Engineer: What is the target?

Analyst: L-2-amino-thiazoline-4-carboxylic acid hydrolase from Streptoalloteichus hindustanus. The site is a largely hydrophobic patch of strands and loops, with an aspartate and an arginine alongside.

Engineer: The target sequence is: MAEDTPDPVPTAIRHATERLRRYHRLRALHGASHARELMVREETANQAATLGPLLGADTLATGFARAVPILASLGLVVDFVDVSTGDEDAALELMITCTCLRAAEELGAAEREPVLCDVELAAACRALPVLSAQVLARQTDGRPCCVFRYARRRDANPGVASDPAVDGTHSDQGRGDHDE

The starting binder, a nanobody numbered sequentially along its chain, is: QVQLQESGGGLVQAGGSLRLSCAASGGTDSIIATGWFRQAPGKEREFVAASIGYSGIGYYADSVRGRFTISRDNAKNTVYLEMNSLKPEDTAVYYCAAQRFEGDLTFGPESFGFWGQGTQVTVSS

Backbone model:
Amino acid sequence: MAEDTPDPVPTAIRHATERLRRYHRLRALHGASHARELMVREETANQAATLGPLLGADTLATGFARAVPILASLGLVVDFVDVSTGDEDAALELMITCTCLRAAEELGAAEREPVLCDVELAAACRALPVLSAQVLARQTDGRPCCVFRYARRRDANPGVASDPAVDGTHSDQGRGDHDE
Amino acid sequence: QVQLQESGGGLVQAGGSLRLSCAASGGTDSIIATGWFRQAPGKEREFVAASIGYSGIGYYADSVRGRFTISRDNAKNTVYLEMNSLKPEDTAVYYCAAQRFEGDLTFGPESFGFWGQGTQVTVSS
Repeated sequence: MAEDTPDPVPTAIRHATERLRRYHRLRALHGASHARELMVREETANQAATLGPLLGADTLATGFARAVPILASLGLVVDFVDVSTGDEDAALELMITCTCLRAAEELGAAEREPVLCDVELAAACRALPVLSAQVLARQTDGRPCCVFRYARRRDANPGVASDPAVDGTHSDQGRGDHDE
Repeated sequence: QVQLQESGGGLVQAGGSLRLSCAASGGTDSIIATGWFRQAPGKEREFVAASIGYSGIGYYADSVRGRFTISRDNAKNTVYLEMNSLKPEDTAVYYCAAQRFEGDLTFGPESFGFWGQGTQVTVSS
């Protein structure tokens, strides 16, 4: 029974299609690098608003998991898995619904450029500097799902880390060779 | 530490159905995929299907897509493979396998660190 929603494209895919069309337009006018930078700037506030509150949880995996039902309601199938270590609080995002591929299909384009994911990850890290992110696998490269790794140091609480003031706790007295 | 126990194999006529189960125990935290491989006599072990993440998103080899369905019951740490429209060429030993994340997600057998003992599926004409 695979007929429950013969409906139009899911909301998240409609939005991705509009963003990909905009990327193609901006690329034609300004080149790929400039187009990506403009889209990162535009996306930064959205990432701050959507991901920022989730960083209040004890771990990234727990916080990000709160978004799973909302993303599912928009048509995105995603999971988060805790891969923390002693030094890092880390989560994998496992995304089956590749918005870049689905948007390209909607536009009738053959290109499989992962621009939307790249923009979103770059914007997230710009909006939330405590957070690092990296792509470990892409469906645009033929992998079964996209895998993104997010991380923050375990001593990087949601509050603002001061420049040198916080060093005292994790510099340890034995690290006096900081490029003296 | 992770132990996998398959069940549900057997003999079935072509066109029939079977359901395999894979119960996991031990340190299953950080398992990102649990799935099935199969090996027919004289052939290499080949990927069949995997349940990815906690939501159990299914990924399938082309030869079984549309006929096999993978699902999971997180409360029981169990993954199921529902095999429908079985063909004689589906005859094989089926192995449950699980993968922790180790920096990449691929579905070759070398990426799966935990294996069950296998269960025989035989499809007769």

How do they meet?

Analyst: The structures and every effect on binding are computational predictions, not measurements. In the binder's CDR1, I32 touches target V81. In CDR2, Y54 and S55 hydrogen-bond to target D79, while I52, I57 and Y59 rest on target L94, V77/I96 and P144, respectively. In CDR3, F101, L105 and F107 make hydrophobic contacts, and D104 pairs with target R143. Each round is compared with the template, the best design so far.

Engineer: The first round is I52S+Y54R. Is binding up, down or flat?

Analyst: Down, as predicted, so the template stays. Binder I52 lies against target L94 and the Y54 backbone bonds to D79, but the variant has no reliable placement. Serine may give up useful hydrophobic contact, though either replacement could be responsible.

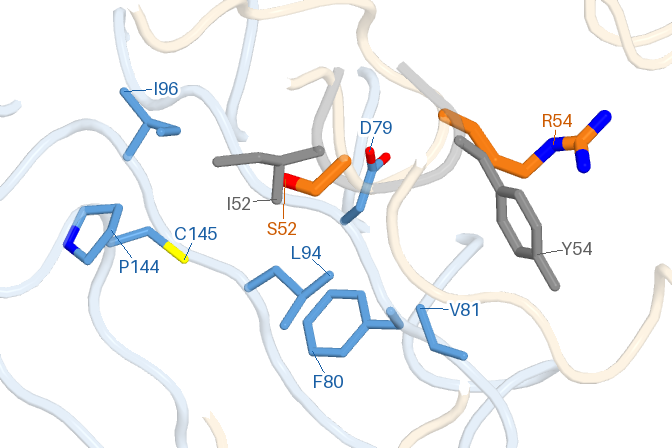
I52S+Y54R overlaid on the template's pose near target D79, V81 and L94, with old side chains gray, new ones orange and target residues blue. These views use one predicted model apiece and draw its polar contacts as dashes; a bond that most other predictions lack is treated as absent in the text.

Engineer: What does S55Y+L105Q do to affinity?

Analyst: It is expected to lower it. Binder S55 hydrogen-bonds to target D79 and L105 covers V147; afterward, the docking is uncertain. A bulky ring at one spot or a polar amide at the other could explain that.

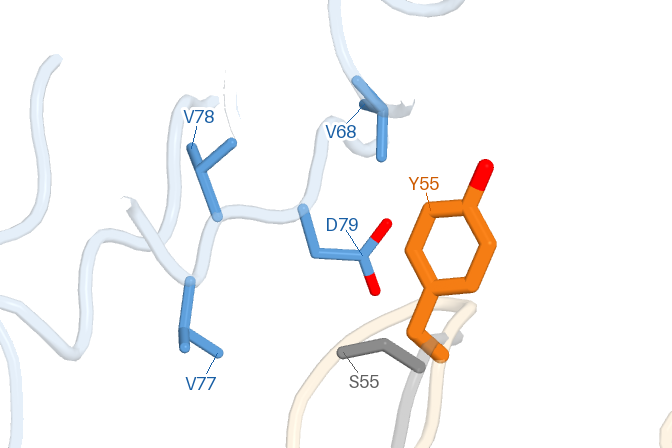
S55Y beside target V68, V77, V78 and D79.

Engineer: Is Y54R+G103F likely to be harmful?

Analyst: Yes, likely harmful. Binder Y54 bonds to target D79 and G103 grazes L136, but the variant finds no convincing pose. Y54R has now appeared in two losing pairs, though phenylalanine might also crowd a turn that needs glycine.

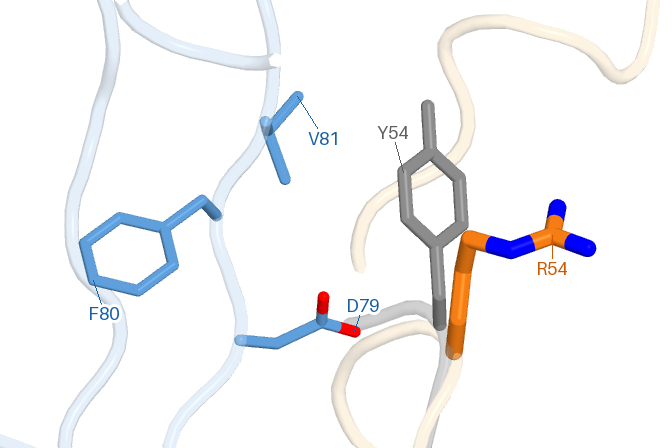
Y54R near target D79, F80 and V81.

Engineer: Does L105F compromise binding relative to the template?

Analyst: No, it is predicted to roughly match it. In CDR3, leucine touches target V147, and phenylalanine reaches C145 as well. The ring seems to fit without a clear benefit, so the template keeps L105.

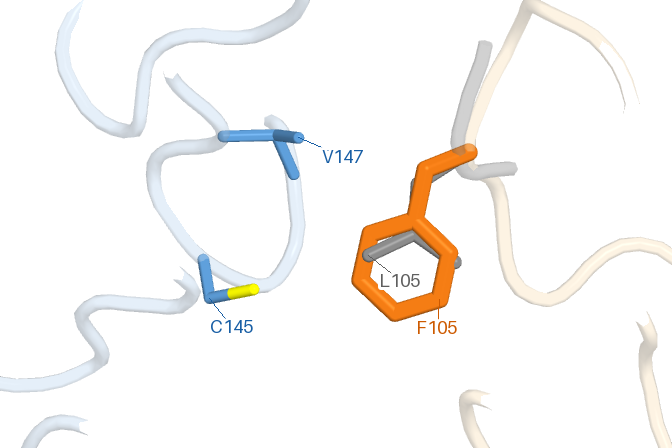
L105F beside target C145 and V147.

Engineer: Up, down or flat for G53S+Y59E?

Analyst: Down, by the prediction. In CDR2, G53 skims target D79 and L94, while Y59 rests on P144. The variant cannot be placed with confidence. Serine may lack room, or glutamate may be a poor substitute for a ring against proline.

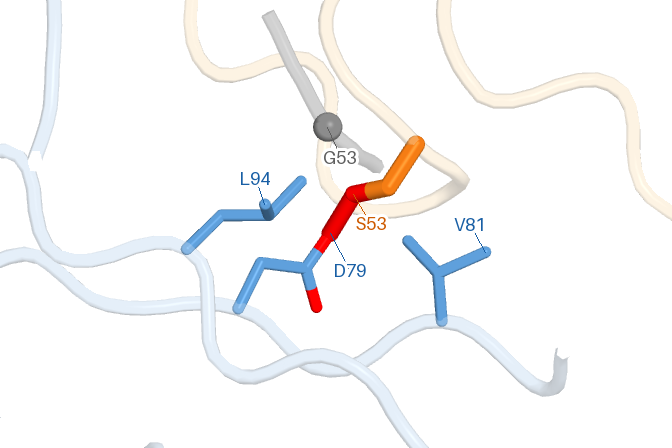
G53S near target D79, V81 and L94.

Engineer: How does I57Y+L105F affect affinity?

Analyst: It raises the predicted affinity, and this becomes the template. Binder Y57 covers target V77 and I96, as isoleucine did. F105 trades V147 for P144 and C145, and binder Y59 gains a hydrogen bond to the P144 backbone. Since L105F alone is neutral, the gain probably comes from tyrosine's broader surface, alone or in cooperation with F105.

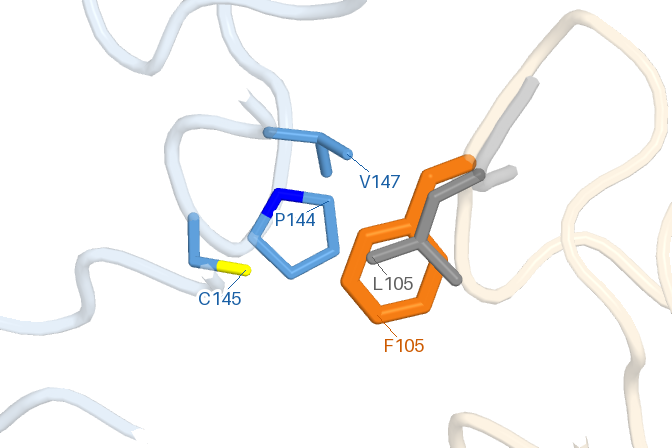
L105F among target P144, C145 and V147.

Engineer: Would S55V+F105L hurt?

Analyst: Yes, it likely would. Binder V55 keeps the backbone bond to target D79 and leans on it, but has no hydroxyl for serine's side-chain bond. L105 touches C145 and V147 rather than P144 and C145, and binder Y59 loses its bond to P144. Any of these losses could matter, and neither replacement is kept.

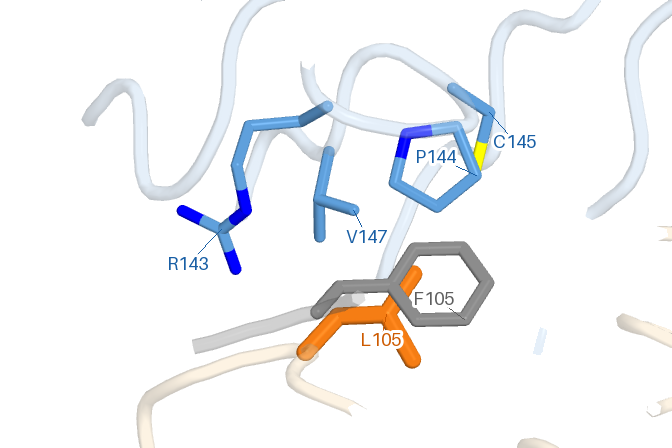
F105L near target R143, P144, C145 and V147.

Engineer: Does T106S weaken binding against the template?

Analyst: Yes, it is computed to weaken it. This CDR3 threonine presses against target R143, which serine only brushes, and binder Y59 again loses its bond to P144. Threonine's methyl group plausibly supplies packing and steadies the loop.

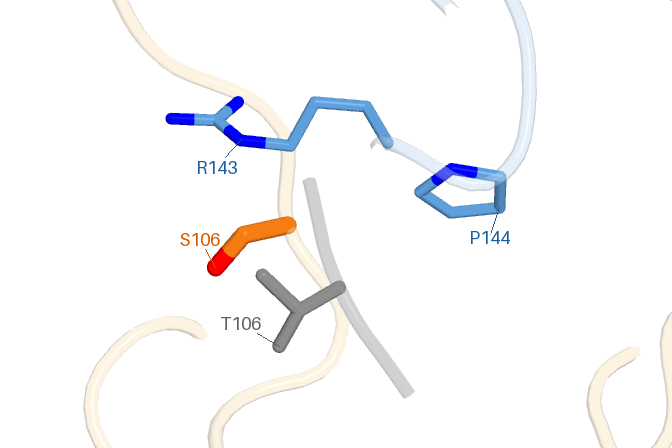
T106S beside target R143 and P144.

Engineer: Which way does Y57I+F107G move binding?

Analyst: Sharply down, in the prediction. Binder Y57 covers target V77 and I96, and F107 sits on P144; without them, no dependable pose emerges. Isoleucine at 57 with F105 matched the starting design earlier, so suspicion falls mainly on F107G, which removes a ring and probably loosens CDR3.

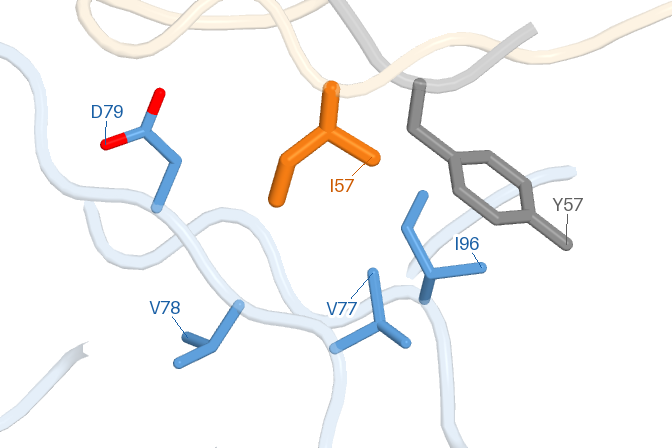
Y57I near target V77, V78, D79 and I96.

Engineer: What happens to affinity with D104L+F105W?

Analyst: Predicted affinity falls steeply, and the docking becomes unreliable. Leucine cannot reproduce binder D104's salt bridge to target R143, and tryptophan may be too large where F105 meets P144 and C145. The two effects cannot be separated.

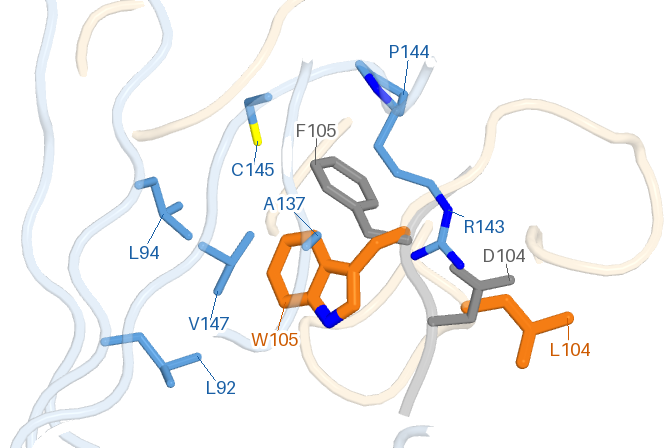
D104L+F105W near target R143, P144, C145 and V147.

Engineer: Is Y54P+S55R likely to do harm?

Analyst: No, it is likely beneficial, and both enter the template. Binder P54 gives up tyrosine's backbone bond to target D79, since proline has no amide hydrogen, but nestles against D79 and V81. R55 keeps the backbone bond at its position, replaces serine's side-chain bond with a salt bridge to D79, and reaches V68. Charge pairing and a stiffer CDR2 may outweigh another loss, binder Y59's bond to P144.

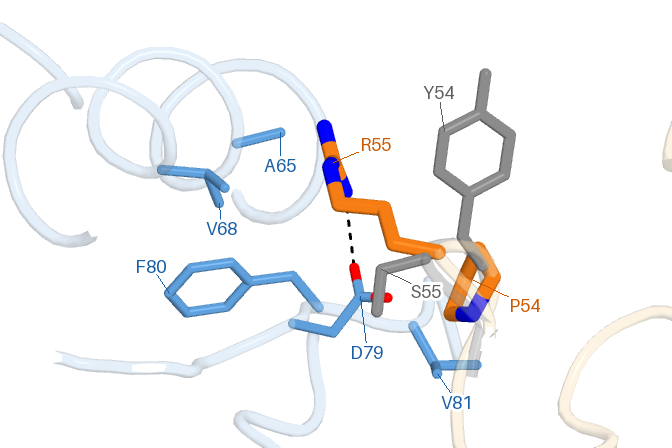
Y54P+S55R near target V68, D79 and V81.

Engineer: Does I31F+F105Q compromise binding?

Analyst: Yes, badly, according to the model. Binder I31 only grazes target V81, whereas F105 now lies against P144, C145 and V147 and bonds through its backbone to R143. Neither new residue holds a consistent contact, and binder T106 leaves R143. A polar amide on that hydrophobic patch is the likelier cause, though I31F may contribute.

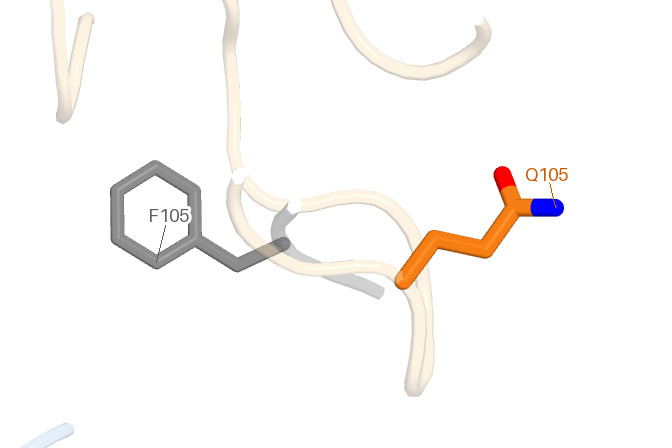
F105Q, with the old binder overlaid on the new pose and no target residue near enough to draw.

Engineer: And P54Y: up, down or flat?

Analyst: Down, as modelled, so proline stays. Binder Y54 regains the backbone bond to target D79 and still touches V81, while binder I52 picks up I96. It does lose proline's packing on D79. With R55 next door, proline's fit or rigidity seems worth more than that hydrogen bond.

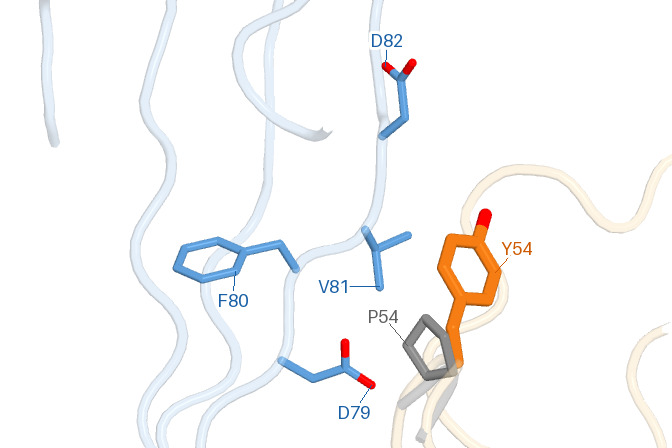
P54Y beside target D79, F80, V81 and D82.

Engineer: What does I32F do to affinity?

Analyst: It is predicted to raise it, giving a new template. In CDR1, I32 by now touches target L94; phenylalanine adds C145, and the pose shifts. Binder F101 leaves L136 and gains V81 and L94, R55 leaves V68, and D104 exchanges its salt bridge for a backbone bond to R143. The larger ring may fill the hydrophobic center better, though the rearrangement could matter too.

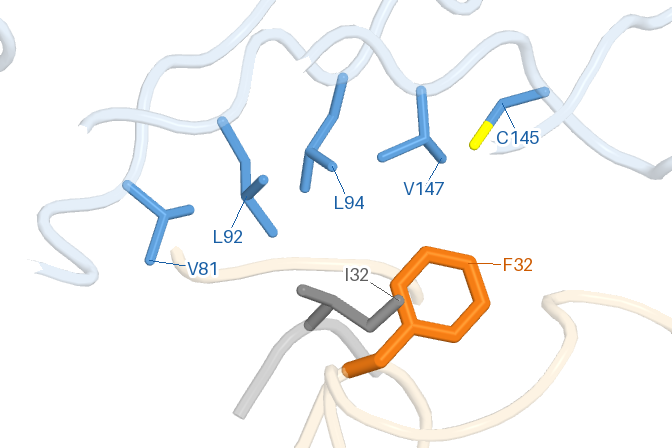
I32F among target V81, L92, L94, C145 and V147.

Engineer: Is F105N likely to be harmful?

Analyst: Yes, likely very harmful. In the shifted pose, binder F105 lies on target L136, A137 and V147; with asparagine, no trustworthy pose remains. This lone replacement suggests that a small polar side chain cannot serve that nonpolar surface.

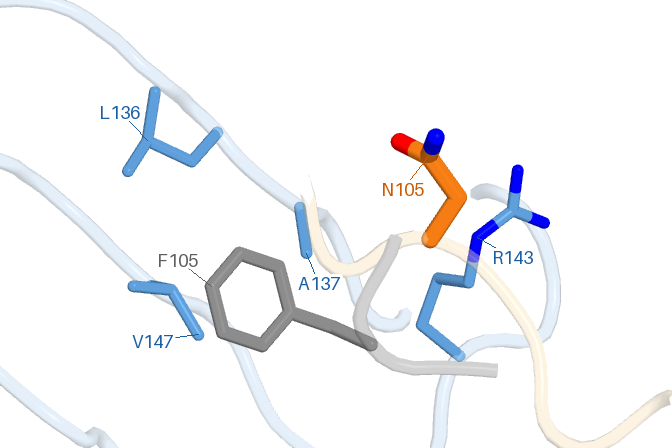
F105N near target L136, A137, R143 and V147.

Engineer: Does Y57K+F105V cost binding relative to the template?

Analyst: Yes, the predicted cost is large, and the placement is uncertain. Lysine brings a charge to where binder Y57 meets target I96. Valine is hydrophobic but may be too short to span L136, A137 and V147 as F105 does. Either could be to blame.

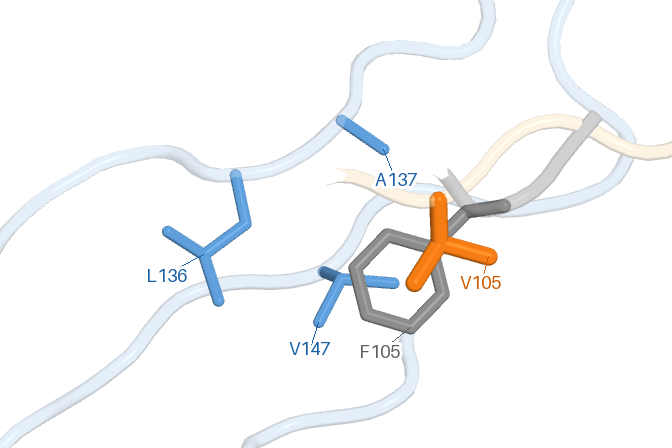
F105V overlaid on the template's pose near target L136, A137 and V147.

Engineer: Is binding up, down or flat with I52D?

Analyst: Far down, by the prediction, with no credible pose. Binder I52 now only skirts target I96, P144 and C145, so lost contact hardly explains it. Aspartate probably puts an unpaired charge in hydrophobic surroundings, or disturbs CDR2.

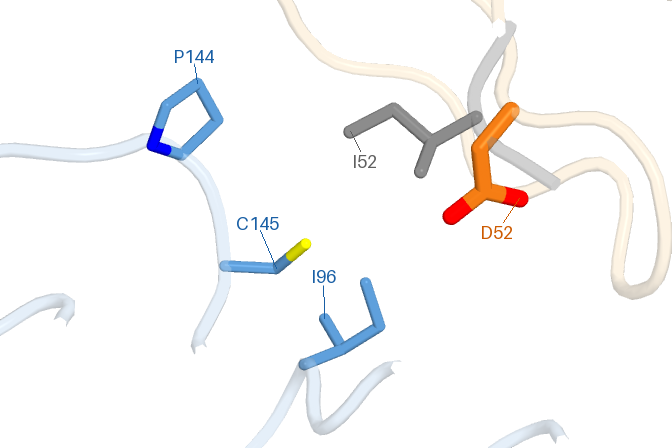
I52D overlaid on the template's pose near target I96, P144 and C145.

Engineer: Which design is best overall?

Analyst: The one carrying I32F+Y54P+S55R+I57Y+L105F. Its interface is confidently modelled, and its predicted binding is far better than the starting design's. Its sequence is: QVQLQESGGGLVQAGGSLRLSCAASGGTDSIFATGWFRQAPGKEREFVAASIGPRGYGYYADSVRGRFTISRDNAKNTVYLEMNSLKPEDTAVYYCAAQRFEGDFTFGPESFGFWGQGTQVTVSS

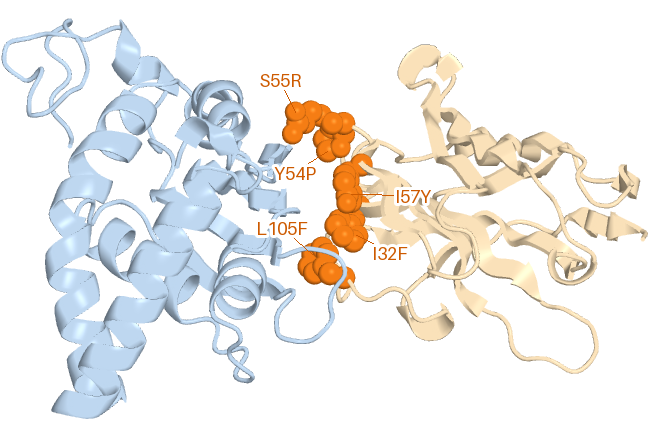
The whole final complex, with the target pale blue, the binder pale orange and side chains that differ from the start as orange spheres.

Engineer: What does this target want from a binder?

Analyst: The predictions favor broad hydrophobic coverage, largely aromatic. Binder F32 covers target L94 and C145, F101 covers V81, L92 and L94, and F105 covers L136, A137 and V147. Binder Y57 sits on I96, with Y59 and F107 on P144.

At target D79, they favor binder P54 for packing, followed by R55 for a salt bridge and hydrogen bonds to D79 and the V78 backbone. At target R143, they favor binder T106 for packing, with D104 bonding through its backbone.

The clearest things to avoid on the binder are a small polar residue at 105, a negative charge at 52, serine at 106 and a return to tyrosine at 54. Charges at 57 or 59, arginine at 54, leucine at 104 and glycine at 107 also look risky, but that evidence comes only from paired replacements.